# Editing a minibinder against a Flavobacterium AlkB family dioxygenase

The target was an alpha-ketoglutarate-dependent dioxygenase of the AlkB family from Flavobacterium, possibly a single domain of it: MQVKSNYVLLNLYCNGKDGVAWHSDLEQNFCKDAIIASVSFGETRMFRLRHKFRKDIAQVEIPLHHGSLLLIAGTTQSFWQHQVPKTAKDIIPRINLTFRQINRK

The starting design was a 67-residue minibinder: SLYKRIAKNAPRLLKSILYYRKKYGIKKKQLEFDFDIDKDDTIFLYPIGKDFYLVMDSKGEIKVEKR

Structure prediction before any mutation:
């Protein structure tokens, strides 16, 4: 499988107080069919997924370890939200590089 | 592959980013970079102040270059 990308987003999590609330990556300029490649480095952080519409579907929790690669199909962003929860633990920094295809203007 | 080269060099990249963020007082934690993976030897640019970039190339080399 070949993943094409023309855009990279870096997210820095300096400590446990850095997280992202529940959201979906839905921007008007994102190519809807492109696979998103998300690579993580540093501290292991929990990644949570919940369905936007079906509350009877159980949440998914994934530890994103150093060096992990997460591939996200385009329809996932339409039906699921995700978060990186904050923690009170004393942890080391993490970076995440999210590669995606955007429509250039 | 590009992802394997990034993964190999990621600890140095993270350390460099944290160093330059502190040195130049950079507060932004989300950075965007537009690149052409098929044409560019440079795969990542992190601005440091007005004058420089922290640069990672396709081989995983990490350098400071003038903007």
């Amino acid at each position: 499988m070949q993943v094409k990308s023309n855009y990279v987003l870096l997210n820095l999590y300096c400590n446990g107080k850095d997280g992202v609330a529940w959201h979906s990556d839905l921007e008007q300029n994102f190519c809807k069919d492109a696979i998103i490649a998300s690579v993580s480095f540093g501290e292991t952080r929990m990644f949570r997924l919940r369905h936007k519409f079906r509350k009877d579907i159980a949440q998914v929790e994934i530890p994103l370890h150093h060096g992990s690669l997460l591939l996200i199909a385009g329809t996932t962003q339409s039906f699921w939200q995700h978060q990186v929860p904050k923690t009170a633990k004393d942890i080391i920094p993490r970076i995440n590089l999210t590669f995606r295809q955007i429509n250039r203007k | 592959s590009l992802y394997k080269r990034i993964a190999k060099n990621a600890p140095r990249l993270l350390k460099s980013i944290l160093y330059y963020r502190k040195k130049y007082g950079i507060k932004k934690k989300q950075l965007e970079f537009d690149f052409d993976i098929d044409k560019d030897d440079t795969i990542f640019l992190y601005p440091i102040g007005k004058d420089f970039y922290l640069v990672m190339d396709s081989k995983g080399e990490i350098k400071v270059e003038k903007r």

The site had two parts. The binder's first strand paired with the target strand running from Asn6 to Leu12, while its helix lay over a largely hydrophobic surface that included target Phe41, Ile95 and Phe99. All structures and changes in binding described here were computed, and none was checked by experiment.

Each variant was compared with the parent, the best design up to that point. Residues belong to the binder unless attributed to the target.

## The helix and the paired strand

The first variant combined Leu14 to Arg, Gln30 to Thr and Phe35 to Asn. Leu14 had packed against target Pro93 and Ile95, and Gln30 had touched target Leu9 and hydrogen-bonded to Asn11. Phe35 had lain against target Ser5 through Val8 and Phe99, with backbone hydrogen bonds to Asn6 and Arg104. The variant ranked far lower and could not be placed reliably on the target. Making two hydrophobic contact residues polar was probably costly, although the edits could not be judged separately.

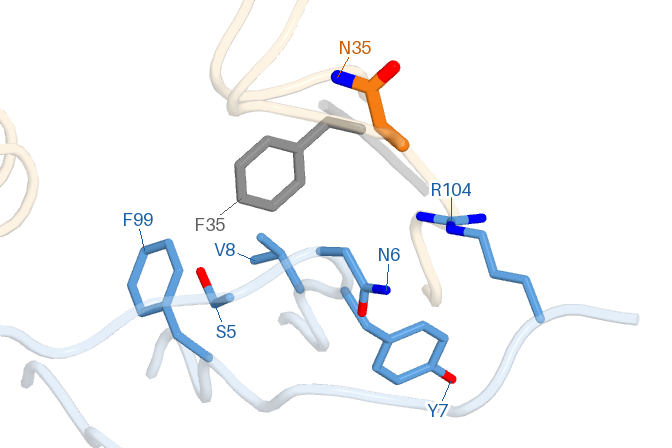
Phe35 to Asn near target Ser5 through Val8, Phe99 and Arg104, with the old side chain gray, the new one orange and target residues blue. In every panel, a dashed line is a polar contact in that particular model; the text follows the consensus of the predictions, so the two can differ.

Leu13, in the helix, rested on target Ile95. Changing Leu13 to Phe was predicted to be deleterious, and the binding arrangement became uncertain. The rigid ring may have fitted poorly with the helix seated as it was in this parent.

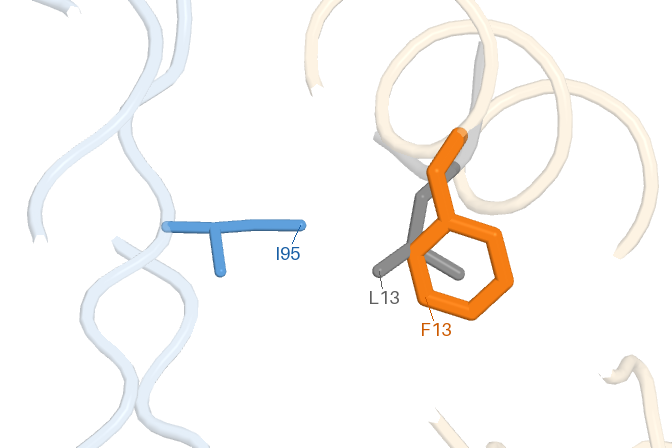
Leu13 to Phe beside target Ile95.

Glu32 to Tyr replaced a strand residue that hydrogen-bonded to target Tyr7 and packed against Tyr7 and Leu9. This variant was expected to be a weaker binder. No dependable model of the complex emerged, but an aromatic ring may have been a poor substitute for the carboxylate as a partner for target Tyr7.

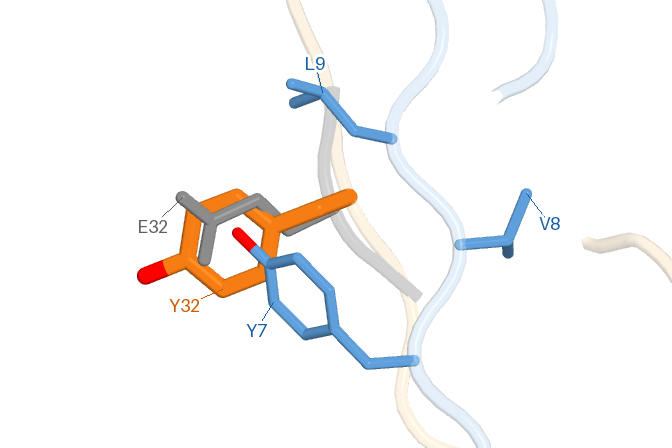
Glu32 to Tyr near target Tyr7, Val8 and Leu9.

The next variant joined Ala10 to Val, Lys29 to Ile and Glu32 to Phe. Ala10 had touched target Phe41, and Glu32 target Tyr7 and Leu9. Lys29, in the loop before the strand, had a backbone hydrogen bond to target Leu12, a contact with Cys14 and a salt bridge to Asp18. The combination ranked far lower, with no well-defined position on the target. Ile cannot form a salt bridge, nor can Phe replace the carboxylate's hydrogen bond, so both losses may have contributed.

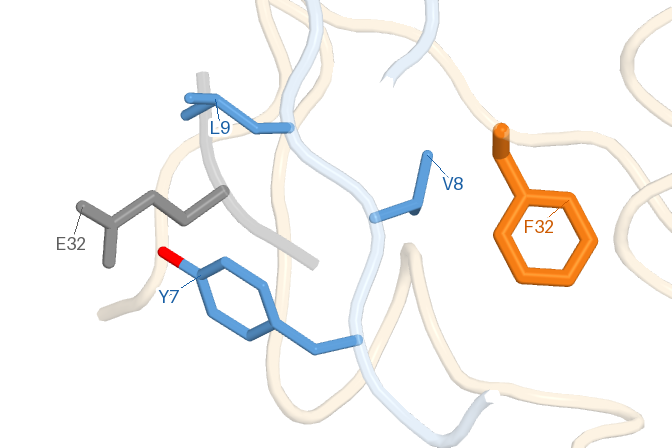
Glu32 to Phe near target Tyr7, Val8 and Leu9, with the variant overlaid on the parent's pose.

## The middle of the helix

Leu14 to Lys altered the residue lying on target Pro93 and Ile95. The edit was predicted to be deleterious and left the binder's placement in doubt. A charged amine on this nonpolar surface would probably give up water without finding a partner.

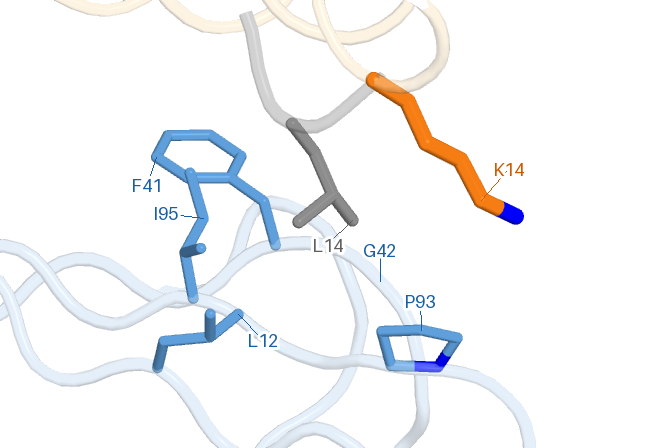
Leu14 to Lys near target Phe41, Pro93 and Ile95, with the variant overlaid on the parent's pose.

Leu14 to Met tested the same contacts with target Pro93 and Ile95. It was predicted to be neutral, and the parent was retained. Met kept both contacts and reached target Phe41 and Gly42, while Leu13 lost touch with target Ile95. Set beside the Lys result, this suggested that nonpolar character mattered more here than exact shape.

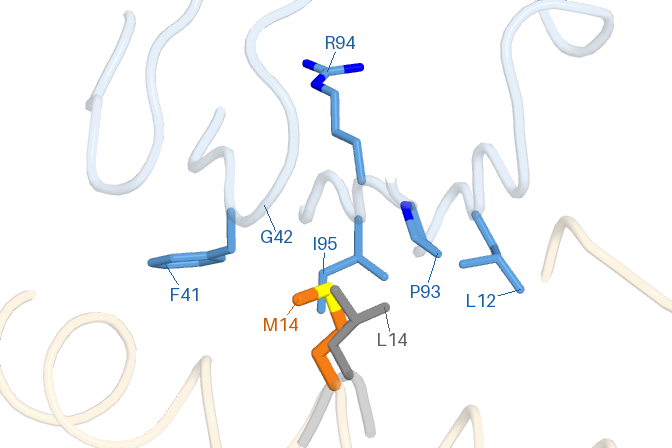
Leu14 to Met among target Phe41, Gly42, Pro93 and Ile95.

One turn along the helix, Leu18 packed against target Leu12 and Pro93. With Leu18 to Trp, the design ranked lower and its docking was unresolved. The indole may have been too bulky for the space.

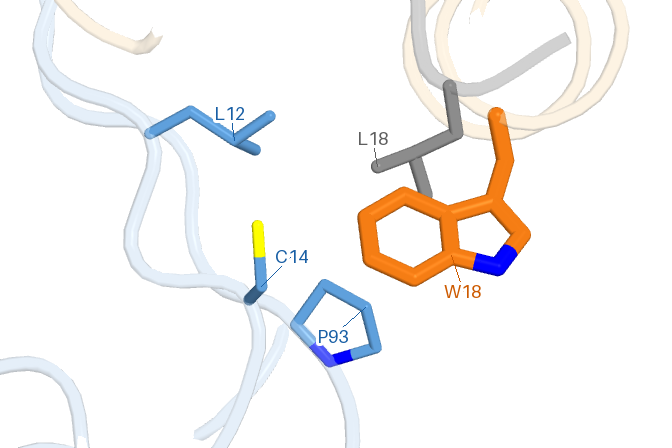
Leu18 to Trp near target Leu12, Cys14 and Pro93.

Pro11 to Glu changed a helix residue that contacted target His66. The variant was expected to be a much stronger binder and became the parent. Glu11 only grazed target His66, while Leu14 gained target Phe41 and Leu13 lost target Ile95. Proline lacks the amide hydrogen used in helical hydrogen bonding, so a more regular helix was a likelier explanation than any new interaction of the glutamate.

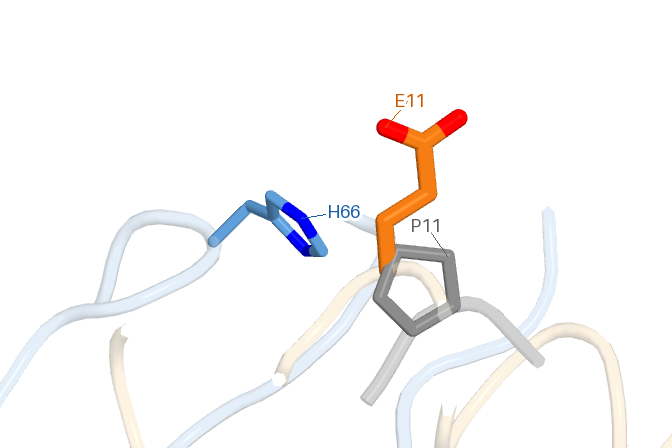
Pro11 to Glu beside target His66.

## The hydrophobic face and the scaffold around it

Phe52, in the binder's third strand, had no persistent contact with the target. Phe52 to Ile was predicted to be strongly deleterious. Ile52 also stayed clear of the target, and Ile6 gained a contact with target Phe41. These contacts did not explain the result, though the ring may have supported the binder's own fold.

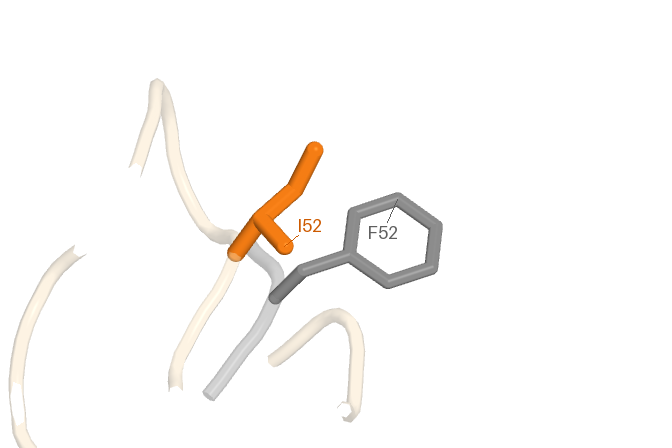
Phe52 to Ile, with no target residue close enough to be drawn.

Tyr3 to Glu, Leu18 to Ala and Phe35 to Asn were then made together. Tyr3 had packed against target Val3, Ala37, Leu69 and Phe99 and hydrogen-bonded to Ser5. Leu18 had touched target Pro93, and Phe35 had covered target Ser5 through Val8 and Phe99. This design was expected to be a far weaker binder, and no trustworthy complex was obtained. Each edit removed hydrophobic surface, a plausible shared cause.

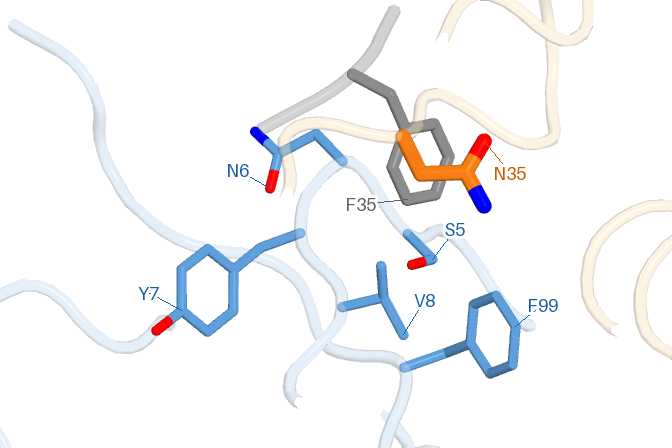
Phe35 to Asn near target Ser5 through Val8 and Phe99.

Leu13 to Phe was tried again in the Glu11 parent, where Leu13 touched target Phe41. It ranked far lower. The ring packed against target Leu10, Phe41 and Leu97, and new contacts linked Asp34 to target Arg104, Phe44 to target Val8 and Met56 to target Leu97. Added contacts thus did not ensure better predicted binding, perhaps because accommodating the ring strained this arrangement.

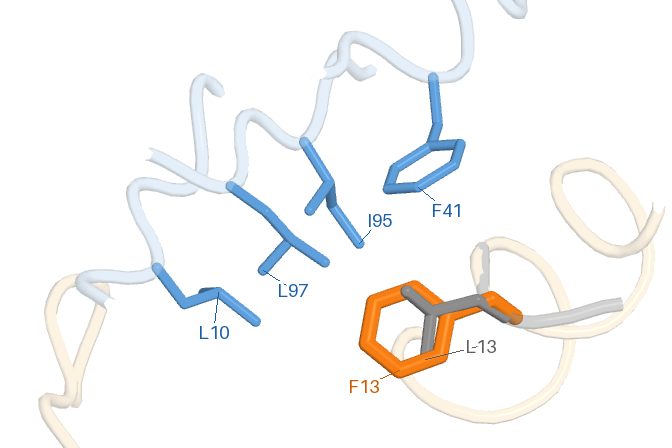
Leu13 to Phe among target Leu10, Phe41, Ile95 and Leu97.

Lys50 to Ser edited a loop residue that made no lasting contact with the target. The edit was predicted to be beneficial and was carried forward. Ser50 made none either, but the binder shifted. Tyr3 left target Val3, Ser5 and Leu69 to pack against target Ile35 and hydrogen-bond to its backbone, and Leu2 met target Asn6. The benefit was presumably indirect, and the contacts did not show how it arose.

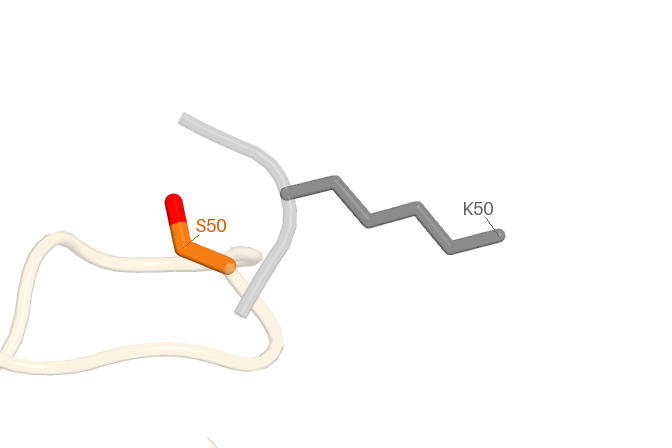
Lys50 to Ser, with the parent overlaid on the new pose and no target residue close enough to be drawn.

Glu65, in the fourth strand, likewise had no regular partner on the target. Glu65 to Phe ranked far lower and gave no clear binding geometry. Interface contacts offered no explanation, though trading a charge for a large hydrophobic group might have disturbed the binder itself.

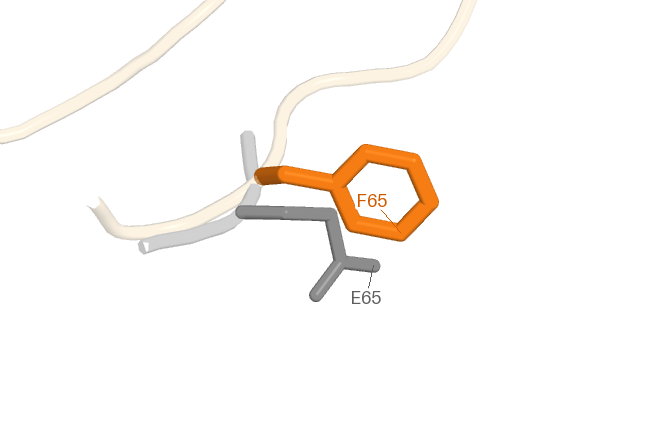
Glu65 to Phe, with the variant overlaid on the parent's pose and no target residue close enough to be drawn.

## Around target Val8, Phe41 and Phe99

Another variant carried Arg21 to Tyr, Lys29 to Tyr and Phe35 to Ile. Arg21 had only brushed target Leu12. Lys29 had held target Leu12, Cys14 and Asp18, and Phe35 target Asn6, Tyr7, Val8 and Phe99. The set was predicted to be strongly deleterious. Tyr21 reached target Leu10, Ile17 gained target Leu97, and the backbone hydrogen bonds at positions 29 and 35 survived. However, the salt bridge to target Asp18 disappeared, Ile35 missed target Tyr7, Phe33 lost its packing on target Val8, and Leu14 left target Leu97. Backbone pairing apparently could not compensate, although no single edit could be blamed.

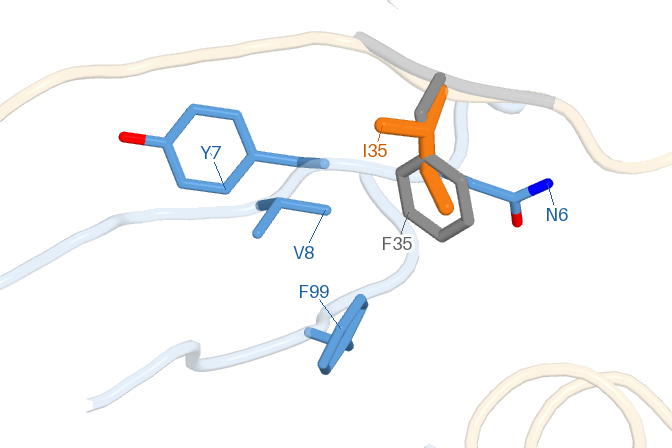
Phe35 to Ile near target Asn6, Tyr7, Val8 and Phe99.

Leu2 to Asn, Leu13 to Phe and Asp57 to Asn came as a group. Leu2 had touched target Asn6, Leu13 now lay on target Phe99, and Asp57 had no steady target contact. The variant ranked higher and became the parent. Neither Asn engaged the target, while Phe13 stayed on target Phe99. Tyr3 gained target Leu71 but lost its hydrogen bond to target Ile35, Ile17 gained target Val8, and Leu14 left target Leu97. Phe13 had been unfavorable alone in both earlier parents, so the shifted pose may have made room for it, or the other edits may have outweighed its cost.

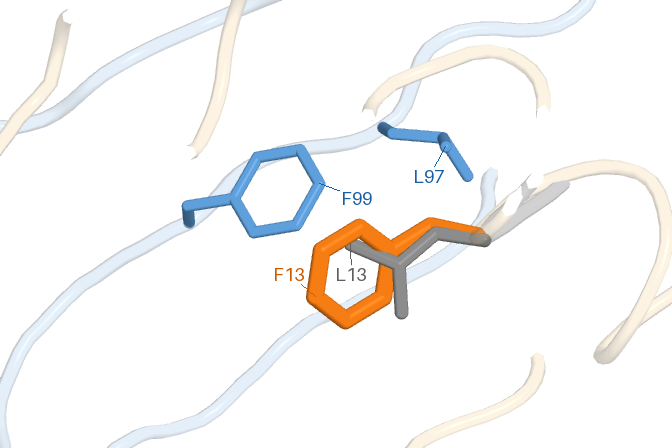
Leu13 to Phe beside target Leu97 and Phe99.

Glu11 to Pro restored the starting residue at a position that now packed against target Phe41. This variant was expected to be a much weaker binder. Pro11 still touched target Phe41, and Gln30 gained target Leu9, but Ile17 lost target Val8. The result again suggested that proline's effect on the helix mattered more than its direct contact.

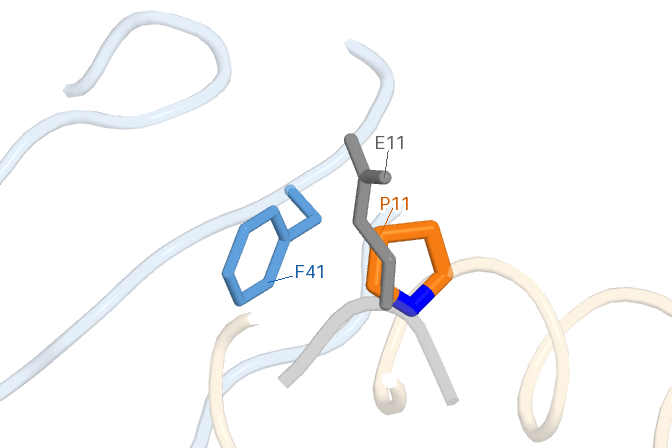
Glu11 to Pro beside target Phe41, with the parent overlaid on the new pose.

## The whole interface

The best design carried Leu2 to Asn, Pro11 to Glu, Leu13 to Phe, Lys50 to Ser and Asp57 to Asn. It ranked far higher than the start, and its interface was modelled with confidence.

Its sequence was: SNYKRIAKNAERFLKSILYYRKKYGIKKKQLEFDFDIDKDDTIFLYPIGSDFYLVMNSKGEIKVEKR

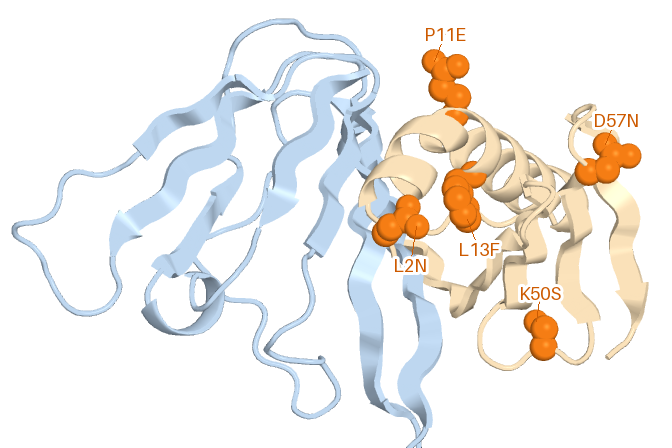
The final complex, with the target pale blue, the binder pale orange and the side chains that differ from the start as orange spheres.

The predictions favored a strand paired with target Asn6, Val8, Leu10 and Leu12 through the backbones of Phe35, Phe33, Leu31 and Lys29. Along it, polar side chains met polar partners: Lys29 with target Asp18, Gln30 with target Asn11, Glu32 with target Tyr7, and Asp34 with target Arg104. Phe35 supplied an aromatic anchor against target Tyr7, Val8 and Phe99. Among these positions, only Glu32 was edited alone, so the side-chain preferences of the others were less certain.

On the helix, the predictions favored a mostly nonpolar face, with Tyr3 on target Ile35 and Leu71, Ile6 and Phe13 on target Phe99, Ala10 on target Val39, and Ile17 on target Val8 and Leu10. Position 14, over target Phe41 and Ile95, suited Leu or Met, and position 18 suited Leu rather than Trp. Glu was strongly preferred to Pro at position 11, whereas Phe at 13 appeared to depend on its context. Outside the interface, the predictions favored Ser50 and keeping Phe52 and Glu65. They argued against proline at 11, positive charge at 14, an aromatic ring at 32, and stripping hydrophobic side chains from the contact face.